# Mutations in a minibinder against an SseB family protein

The target was an SseB family protein from Cryobacterium.

Target sequence: MTSGSRTTTVLERAIVMARQGSLPLQALLWSLAASEVLLLSRAPFTDVGEFEPLVVERDGNRFLAVFTHSDLMQEFERPERSVVVMTGLEFFRRIPADAGITVNPGSTLGFELPALGAMDFARELTSS

Starting binder sequence: MNLSYFEKEKERRKLFLELAGKILDKSEGSDPEKILEKFEFLKEIIKRGEVTEEDEKELARILQ

Structure prediction before any mutation:
């Protein structure tokens, strides 16, 4: 008998514990930085051919979407969006100063980090 | 950039996740502050890029 279900990732387990109040935010963010994440980005090589991740807006605030597993991306997939894999560390290096992060939007495995929190953590990653 | 540097960073990231997973497994009923202290230790190992004999003993204690 083989297991038919996927094992949740360390990052996903950290998200659950953080949502329950059992894991401090900083521990969650280091887990995110160490993990590989998936993004949906516009097809490469337009005239502005840049990293263009999916943006979710809430209450006038921009959040860049990342995903912990392809199963959680399905409702956001579009023909013009390509799957990009990178580490959370690489992602934090690329996030603009005015954007937050939403992980697994619309999922019970999700969480949001406002722009100020993302900026603060990105600064921590670049300091020795 | 050389391959040795690249492999060391990838290895440190994987080690972090493996150890983080074990800490989460052992965290039933644990105070969040104590969990954070264990993660701070992991962060320091990742930042240094080396694991000493003393670090291995501390990891064994943390993960028991």

All structures and binding effects described here came from computation, not measurement.

1. Mutating the binder's Phe16 to Ser and Leu24 to Met gave a design that ranked lower than the start. Phe16 had rested against the target's Trp30 and Ala34, whereas the small, polar serine only grazed Ala34. Met24 kept the leucine's contacts with target Arg13, Ala14, Met17 and Leu23 and added Val10, so the missing aromatic ring seemed the likelier cost.

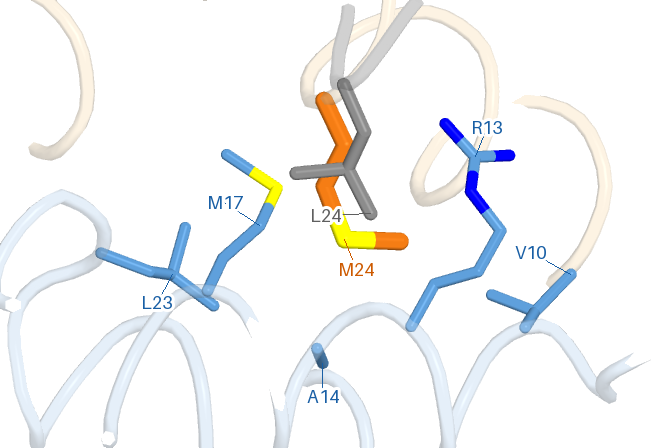
Leu24 to Met beside target Val10, Arg13, Ala14, Met17 and Leu23, with the old side chain gray, the new one orange and target residues blue. The close-ups each come from a single predicted structure, whose polar contacts are dashed; the description keeps to bonds found in a majority of the models.

2. With Leu24 to Phe and Lys43 to Ala, predicted affinity fell sharply. Phe24 retained the leucine's partners and reached target Val10. Ala43 still touched target Trp30 but could not form the lysine's salt bridge to Glu124, and binder Gly21 lost its backbone hydrogen bond to target Arg13. Either the lost polar contacts or a poorly fitting ring could have been responsible.

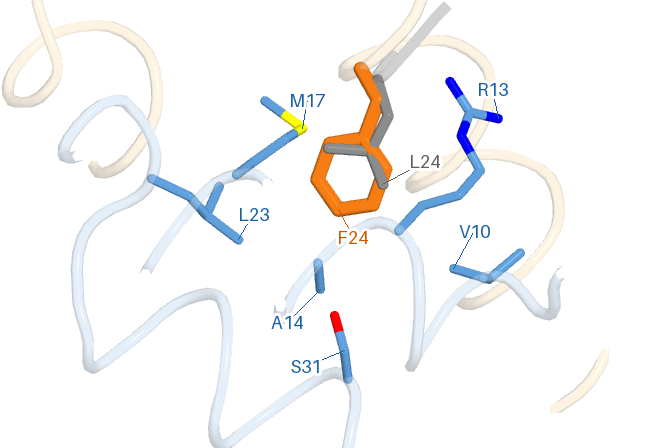
Leu24 to Phe among target Val10, Arg13, Ala14, Met17 and Leu23.

3. Gly21 to Lys, paired with Pro32 to Ile, ranked lower. Both in the binder's third helix and against target Pro24, Ile32 simply stood in for the proline. Lys21 touched target Val10, but the glycine's hydrogen bond to target Arg13 was gone and a positive charge now lay near that arginine, which suggested repulsion.

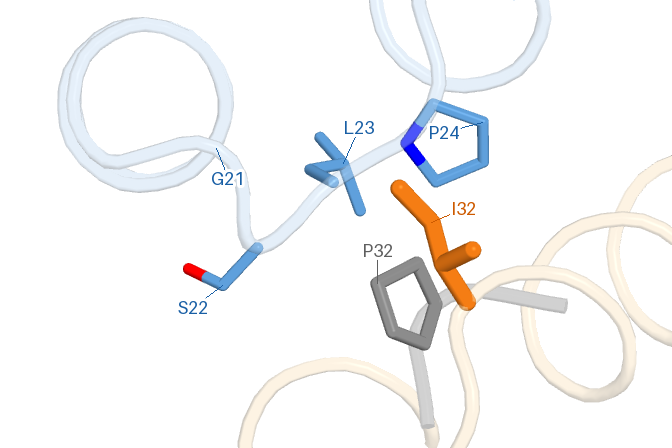
Pro32 to Ile near target Gly21, Ser22, Leu23 and Pro24.

4. Glu7 to Phe, Ser27 to Ile and Pro32 to His raised predicted affinity, and all three were carried forward. In the first helix, Glu7 had made no steady contact, but Phe7 lay on the target's nonpolar Trp30, Ala33 and Ala34. In a binder loop, Ile27 packed against target Met17, which serine had only brushed. His32 kept the contact with target Pro24, added Leu23 and hydrogen-bonded to the backbone of Gly21. Any of these could have contributed.

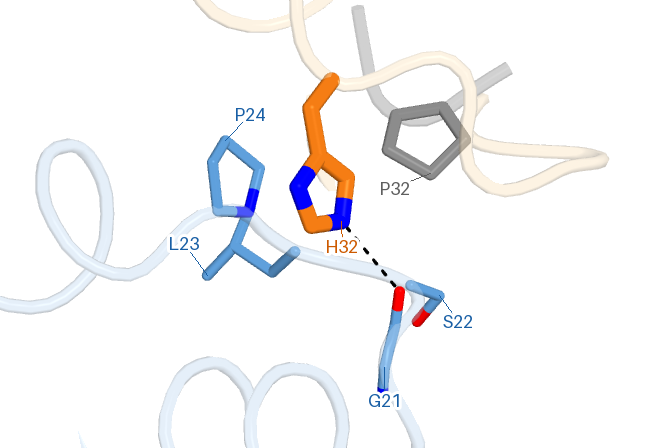
Pro32 to His beside target Gly21, Ser22, Leu23 and Pro24.

5. The design carrying Ser4 to Glu and Leu36 to Asn ranked higher and became the running best. Ser4 had hydrogen-bonded to target Arg93 and the backbone of Leu125. Glutamate gave up Leu125, stayed against Leu89 and formed a salt bridge with Arg93. Asn36 touched target Pro24 as leucine had, so the new charge pair was the more evident explanation, although it was not tested alone.

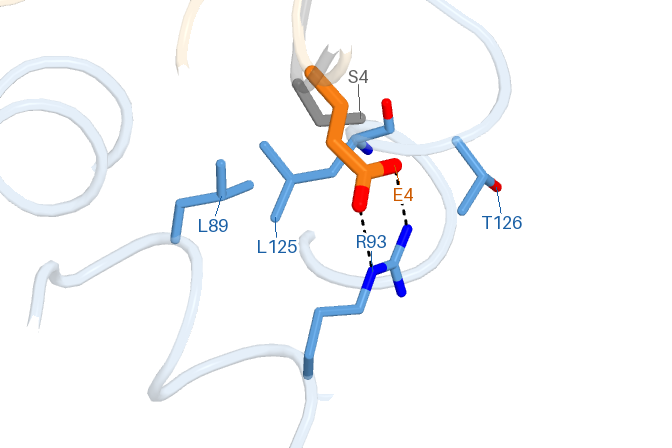
Ser4 to Glu with target Leu89, Arg93, Leu125 and Thr126.

6. Mutating Ile27 to Ser and Ile35 to Ser lowered predicted affinity. Ile27 had covered target Met17, Ser22 and Leu23, while Ser27 scarcely reached Met17. Ser35 exchanged packing on target Pro24 for a hydrogen bond to the backbone of Ser22, and binder His32 lost its own hydrogen bond. The new polar contact apparently did not make up for the lost packing.

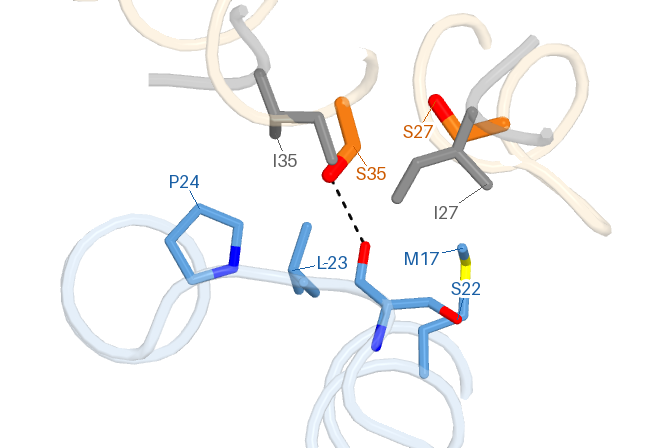
Ile35 to Ser and Ile27 to Ser near target Met17, Ser22, Leu23 and Pro24.

7. Phe16 to Tyr, Gly21 to Ile and Phe39 to Tyr together ranked far lower. In the running best, Phe16 lay on target Trp30 and Ala34, Gly21 skimmed Val10 and Arg13, and Phe39 lay on Ala27. All three mutations added bulk, but the complex could not be modelled reliably, leaving the cause open.

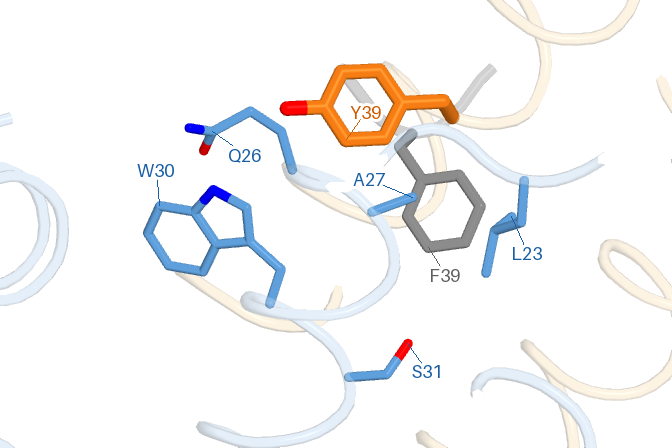
Phe39 to Tyr with target Leu23, Gln26, Ala27, Trp30 and Ser31.

8. After Glu4 to Tyr, Ile27 to Val and Phe39 to Asp, predicted affinity fell steeply. Tyr4 packed on target Leu89 and Arg93 and made a backbone hydrogen bond with Leu125, but had no charge for the salt bridge. The shorter Val27 hardly met target Met17. Asp39 put a small, charged group where a ring had covered target Ala27, and made only glancing contacts. Each mutation thus removed something plausibly useful.

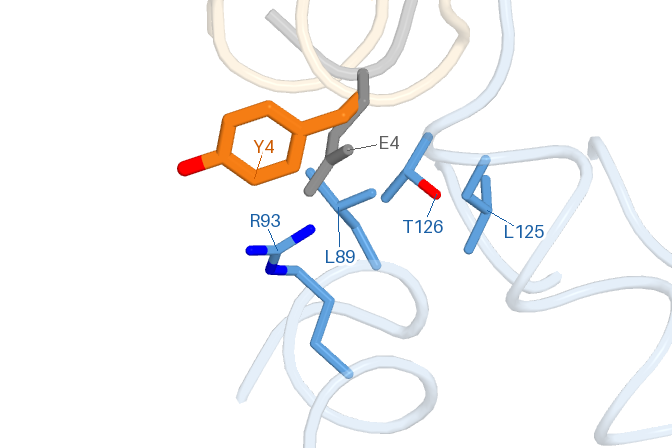
Glu4 to Tyr beside target Leu89, Arg93, Leu125 and Thr126.

9. A design combining Phe16 to Asn, Leu24 to His and Lys43 to Leu ranked far below the running best. It had no dependable placement on the target, so new contacts could not be read. Binder Phe16 and Lys43 had both touched target Trp30, and Leu24 had nestled against Ala14, Met17 and Leu23. Polar groups at 16 and 24 may have suited these greasy surfaces poorly.

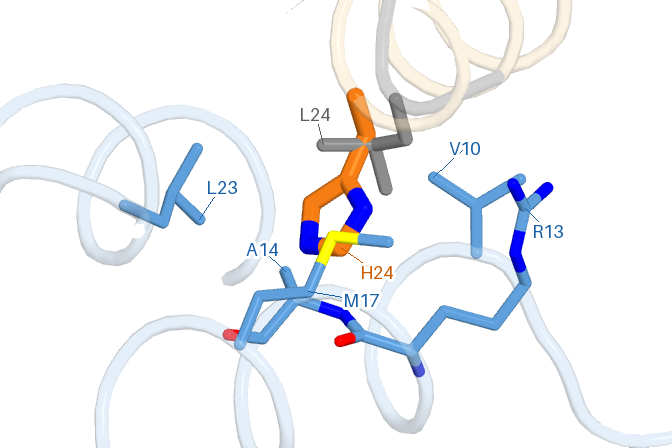
Leu24 to His, with the variant laid onto the earlier design's pose, near target Val10, Arg13, Ala14, Met17 and Leu23.

10. Lys8 to Phe with Phe16 to Asn produced a large fall in predicted affinity. The binder shifted, and position 8, previously without a steady contact, met target Met86, Glu90 and Arg94 and formed a backbone hydrogen bond with Val85. Asn16 left target Trp30 and only brushed Ala34, while binder Leu3 and Glu4 lost Trp30 and Leu89, respectively. The new contacts seemed a poor substitute for the old.

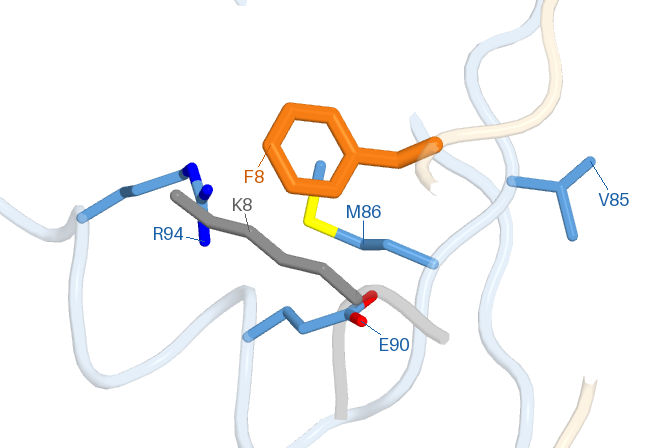
Lys8 to Phe, with the old binder laid onto the new pose, beside target Val85, Met86, Glu90 and Arg94.

11. Mutating the binder's Arg13 to Leu and Asp25 to Gln gave a design that ranked much lower. Binder Arg13 had packed against target Ala34 and Thr87, and Asp25 had formed a salt bridge with the target's own Arg13. Neutral glutamine could not reproduce that pairing, but with the binder's placement uncertain, the loss could not be assigned to either mutation.

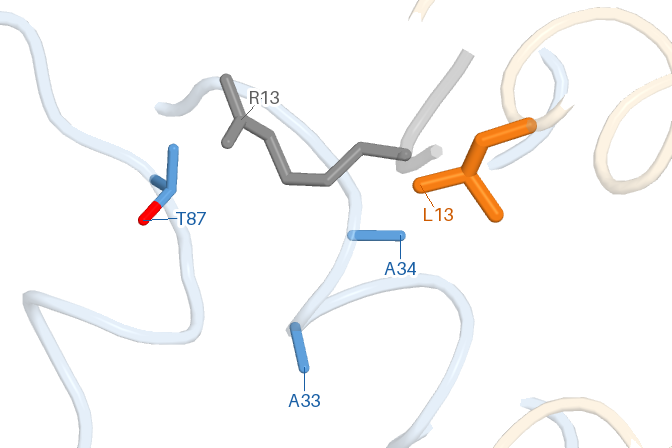
Binder Arg13 to Leu, with the variant laid onto the earlier design's pose, near target Ala33, Ala34 and Thr87.

12. Predicted affinity fell with Phe16 to Tyr, His32 to Leu and Lys43 to Phe. Tyr16 stayed on target Trp30 and hydrogen-bonded to the backbone of Ala27, but traded Ala34 for Ser31. Phe43 spread from target Trp30 onto Gln26 and Ala27. Leu32 touched only target Ser22, giving up the histidine's hydrogen bond and its packing on Leu23 and Pro24. Losses along this target loop may have outweighed the gains elsewhere.

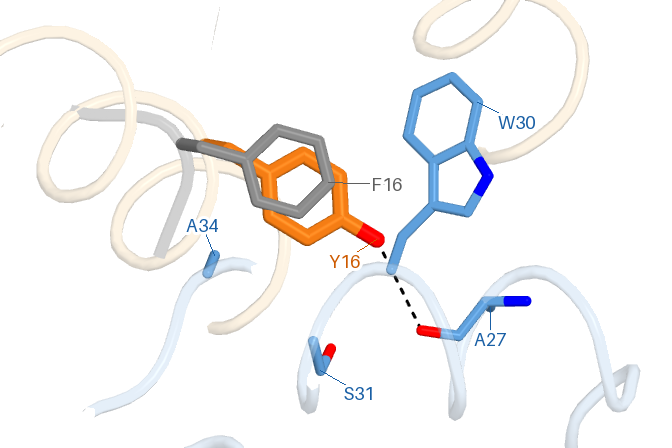
Phe16 to Tyr with target Ala27, Trp30, Ser31 and Ala34.

13. Phe16 to Leu and Ile27 to Met ranked far lower. Leu16 lost target Trp30 and barely reached Ala34, while the flexible Met27 made no steady contact where isoleucine had covered target Met17, Ser22 and Leu23. Since both replacements were hydrophobic, shape appeared to matter as well as greasiness.

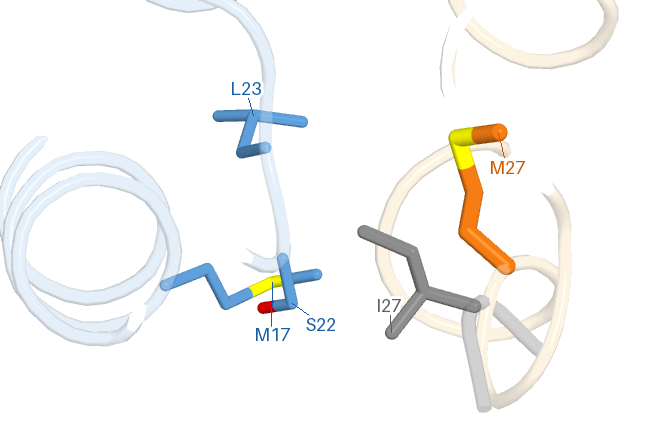
Ile27 to Met near target Met17, Ser22 and Leu23.

14. With Phe7 to Tyr and Phe39 to Met, the design ranked much lower. Tyr7 kept target Ala33 and Ala34 and added Leu89, and Met39 remained on Ala27. Binder Asn2 lost a hydrogen bond to the backbone of target Thr126, and His32 lost touch with Leu23, but such modest changes did not explain so large a fall.

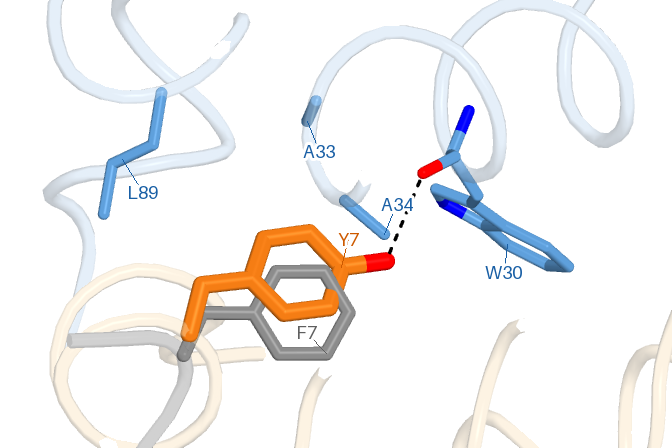
Phe7 to Tyr beside target Trp30, Ala33, Ala34 and Leu89.

15. Glu4 to Gln and binder Arg13 to Lys lowered predicted affinity greatly. Gln4, similar in size but uncharged, lost both the salt bridge to target Arg93 and the contact with Leu89. Lys13 kept its positive charge yet moved from target Ala34 and Thr87 to Leu89. Binder Leu3 and Phe7 also lost contacts, suggesting that the first helix was less well seated.

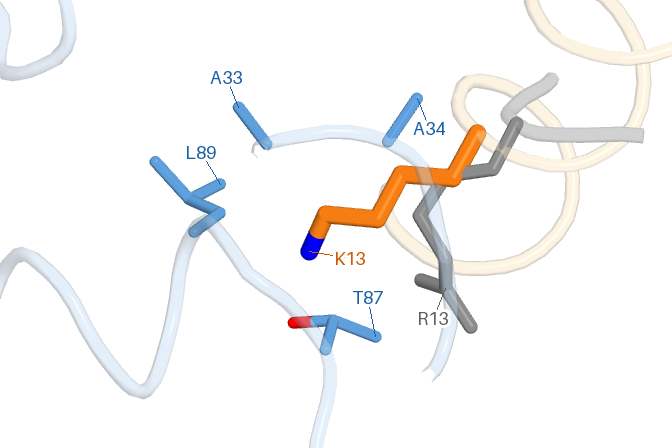
Binder Arg13 to Lys with target Ala33, Ala34, Thr87 and Leu89.

16. The design with Leu17 to Ala and Phe39 to Lys ranked far lower. Leu17 had spanned target Val10 and Ala34, and Phe39 had covered Ala27. Shortening one nonpolar side chain and charging the other may have weakened both patches, though no trustworthy model of the complex emerged to show it.

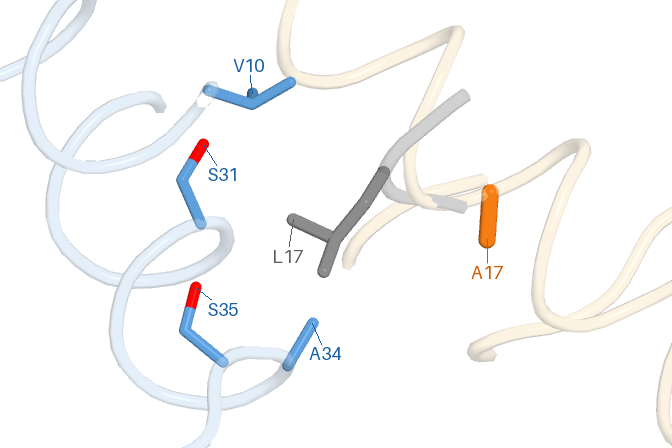
Leu17 to Ala, with the variant laid onto the earlier design's pose, near target Val10, Ser31, Ala34 and Ser35.

17. When Leu3 was mutated to Val and Asn36 to His, predicted affinity fell markedly. Val3 still touched target Trp30, but His36 did not keep the asparagine's contact with Pro24, and binder Asn2 lost its hydrogen bond to target Thr126. These small differences did little to account for the size of the effect.

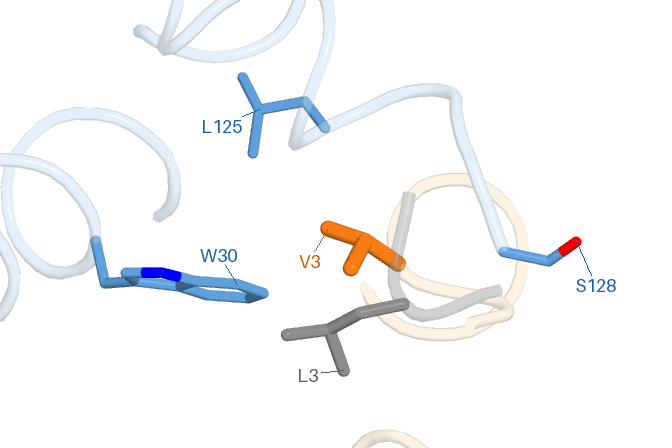
Leu3 to Val beside target Trp30, Leu125 and Ser128.

18. Lys38 to Ala with Phe39 to Tyr ranked higher, and both mutations were kept. Position 38 made no steady target contact before or after, and Tyr39 lay on target Ala27 as phenylalanine had, so the contacts did not explain the gain. Alanine might have stabilized the third helix. The same tyrosine had appeared in design 7, whose fall therefore probably involved its other mutations.

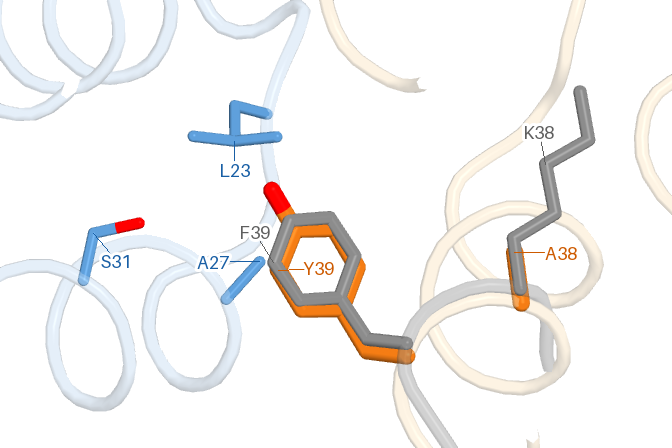
Phe39 to Tyr and Lys38 to Ala with target Leu23, Ala27 and Ser31.

Design 18 was the best overall, ranking far higher than the start with a confidently predicted interface. It carried Ser4 to Glu, Glu7 to Phe, Ser27 to Ile, Pro32 to His, Leu36 to Asn, Lys38 to Ala and Phe39 to Tyr.

Final binder sequence: MNLEYFFKEKERRKLFLELAGKILDKIEGSDHEKINEAYEFLKEIIKRGEVTEEDEKELARILQ

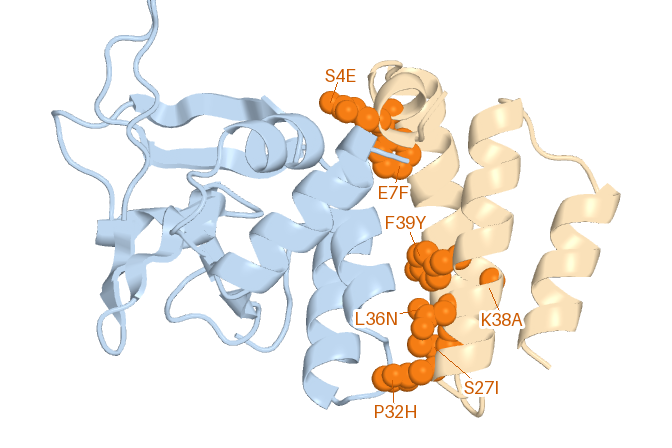
The whole final complex, with the target pale blue, the binder pale orange and side chains that differ from the start as orange spheres.

Because mutations always came in groups, preferences at single positions remained inferences. The predictions favored nonpolar cover for the target helix running from Ala27 to Ala34, supplied by binder Leu3, Phe7, Phe16 and Leu17, an aromatic ring at 39, and the long side chains of Arg13 and Lys43. Around target Met17 and the loop from Gly21 to Pro24, they favored binder Leu24, Ile27 and Ile35, with Asn36 alongside and His32 both packing and hydrogen-bonding to the backbone. They also favored acidic side chains at binder positions 4 and 25, facing target Arg93 and Arg13.

The predictions disfavored designs that neutralized those acids, put a positive or bulky residue at binder position 21, charged position 39 or shrank the nonpolar contacts. Every design that replaced binder Phe16, Leu24 or Ile27 ranked lower, even when the substitute was chemically similar, so the predictions favored keeping those shapes intact.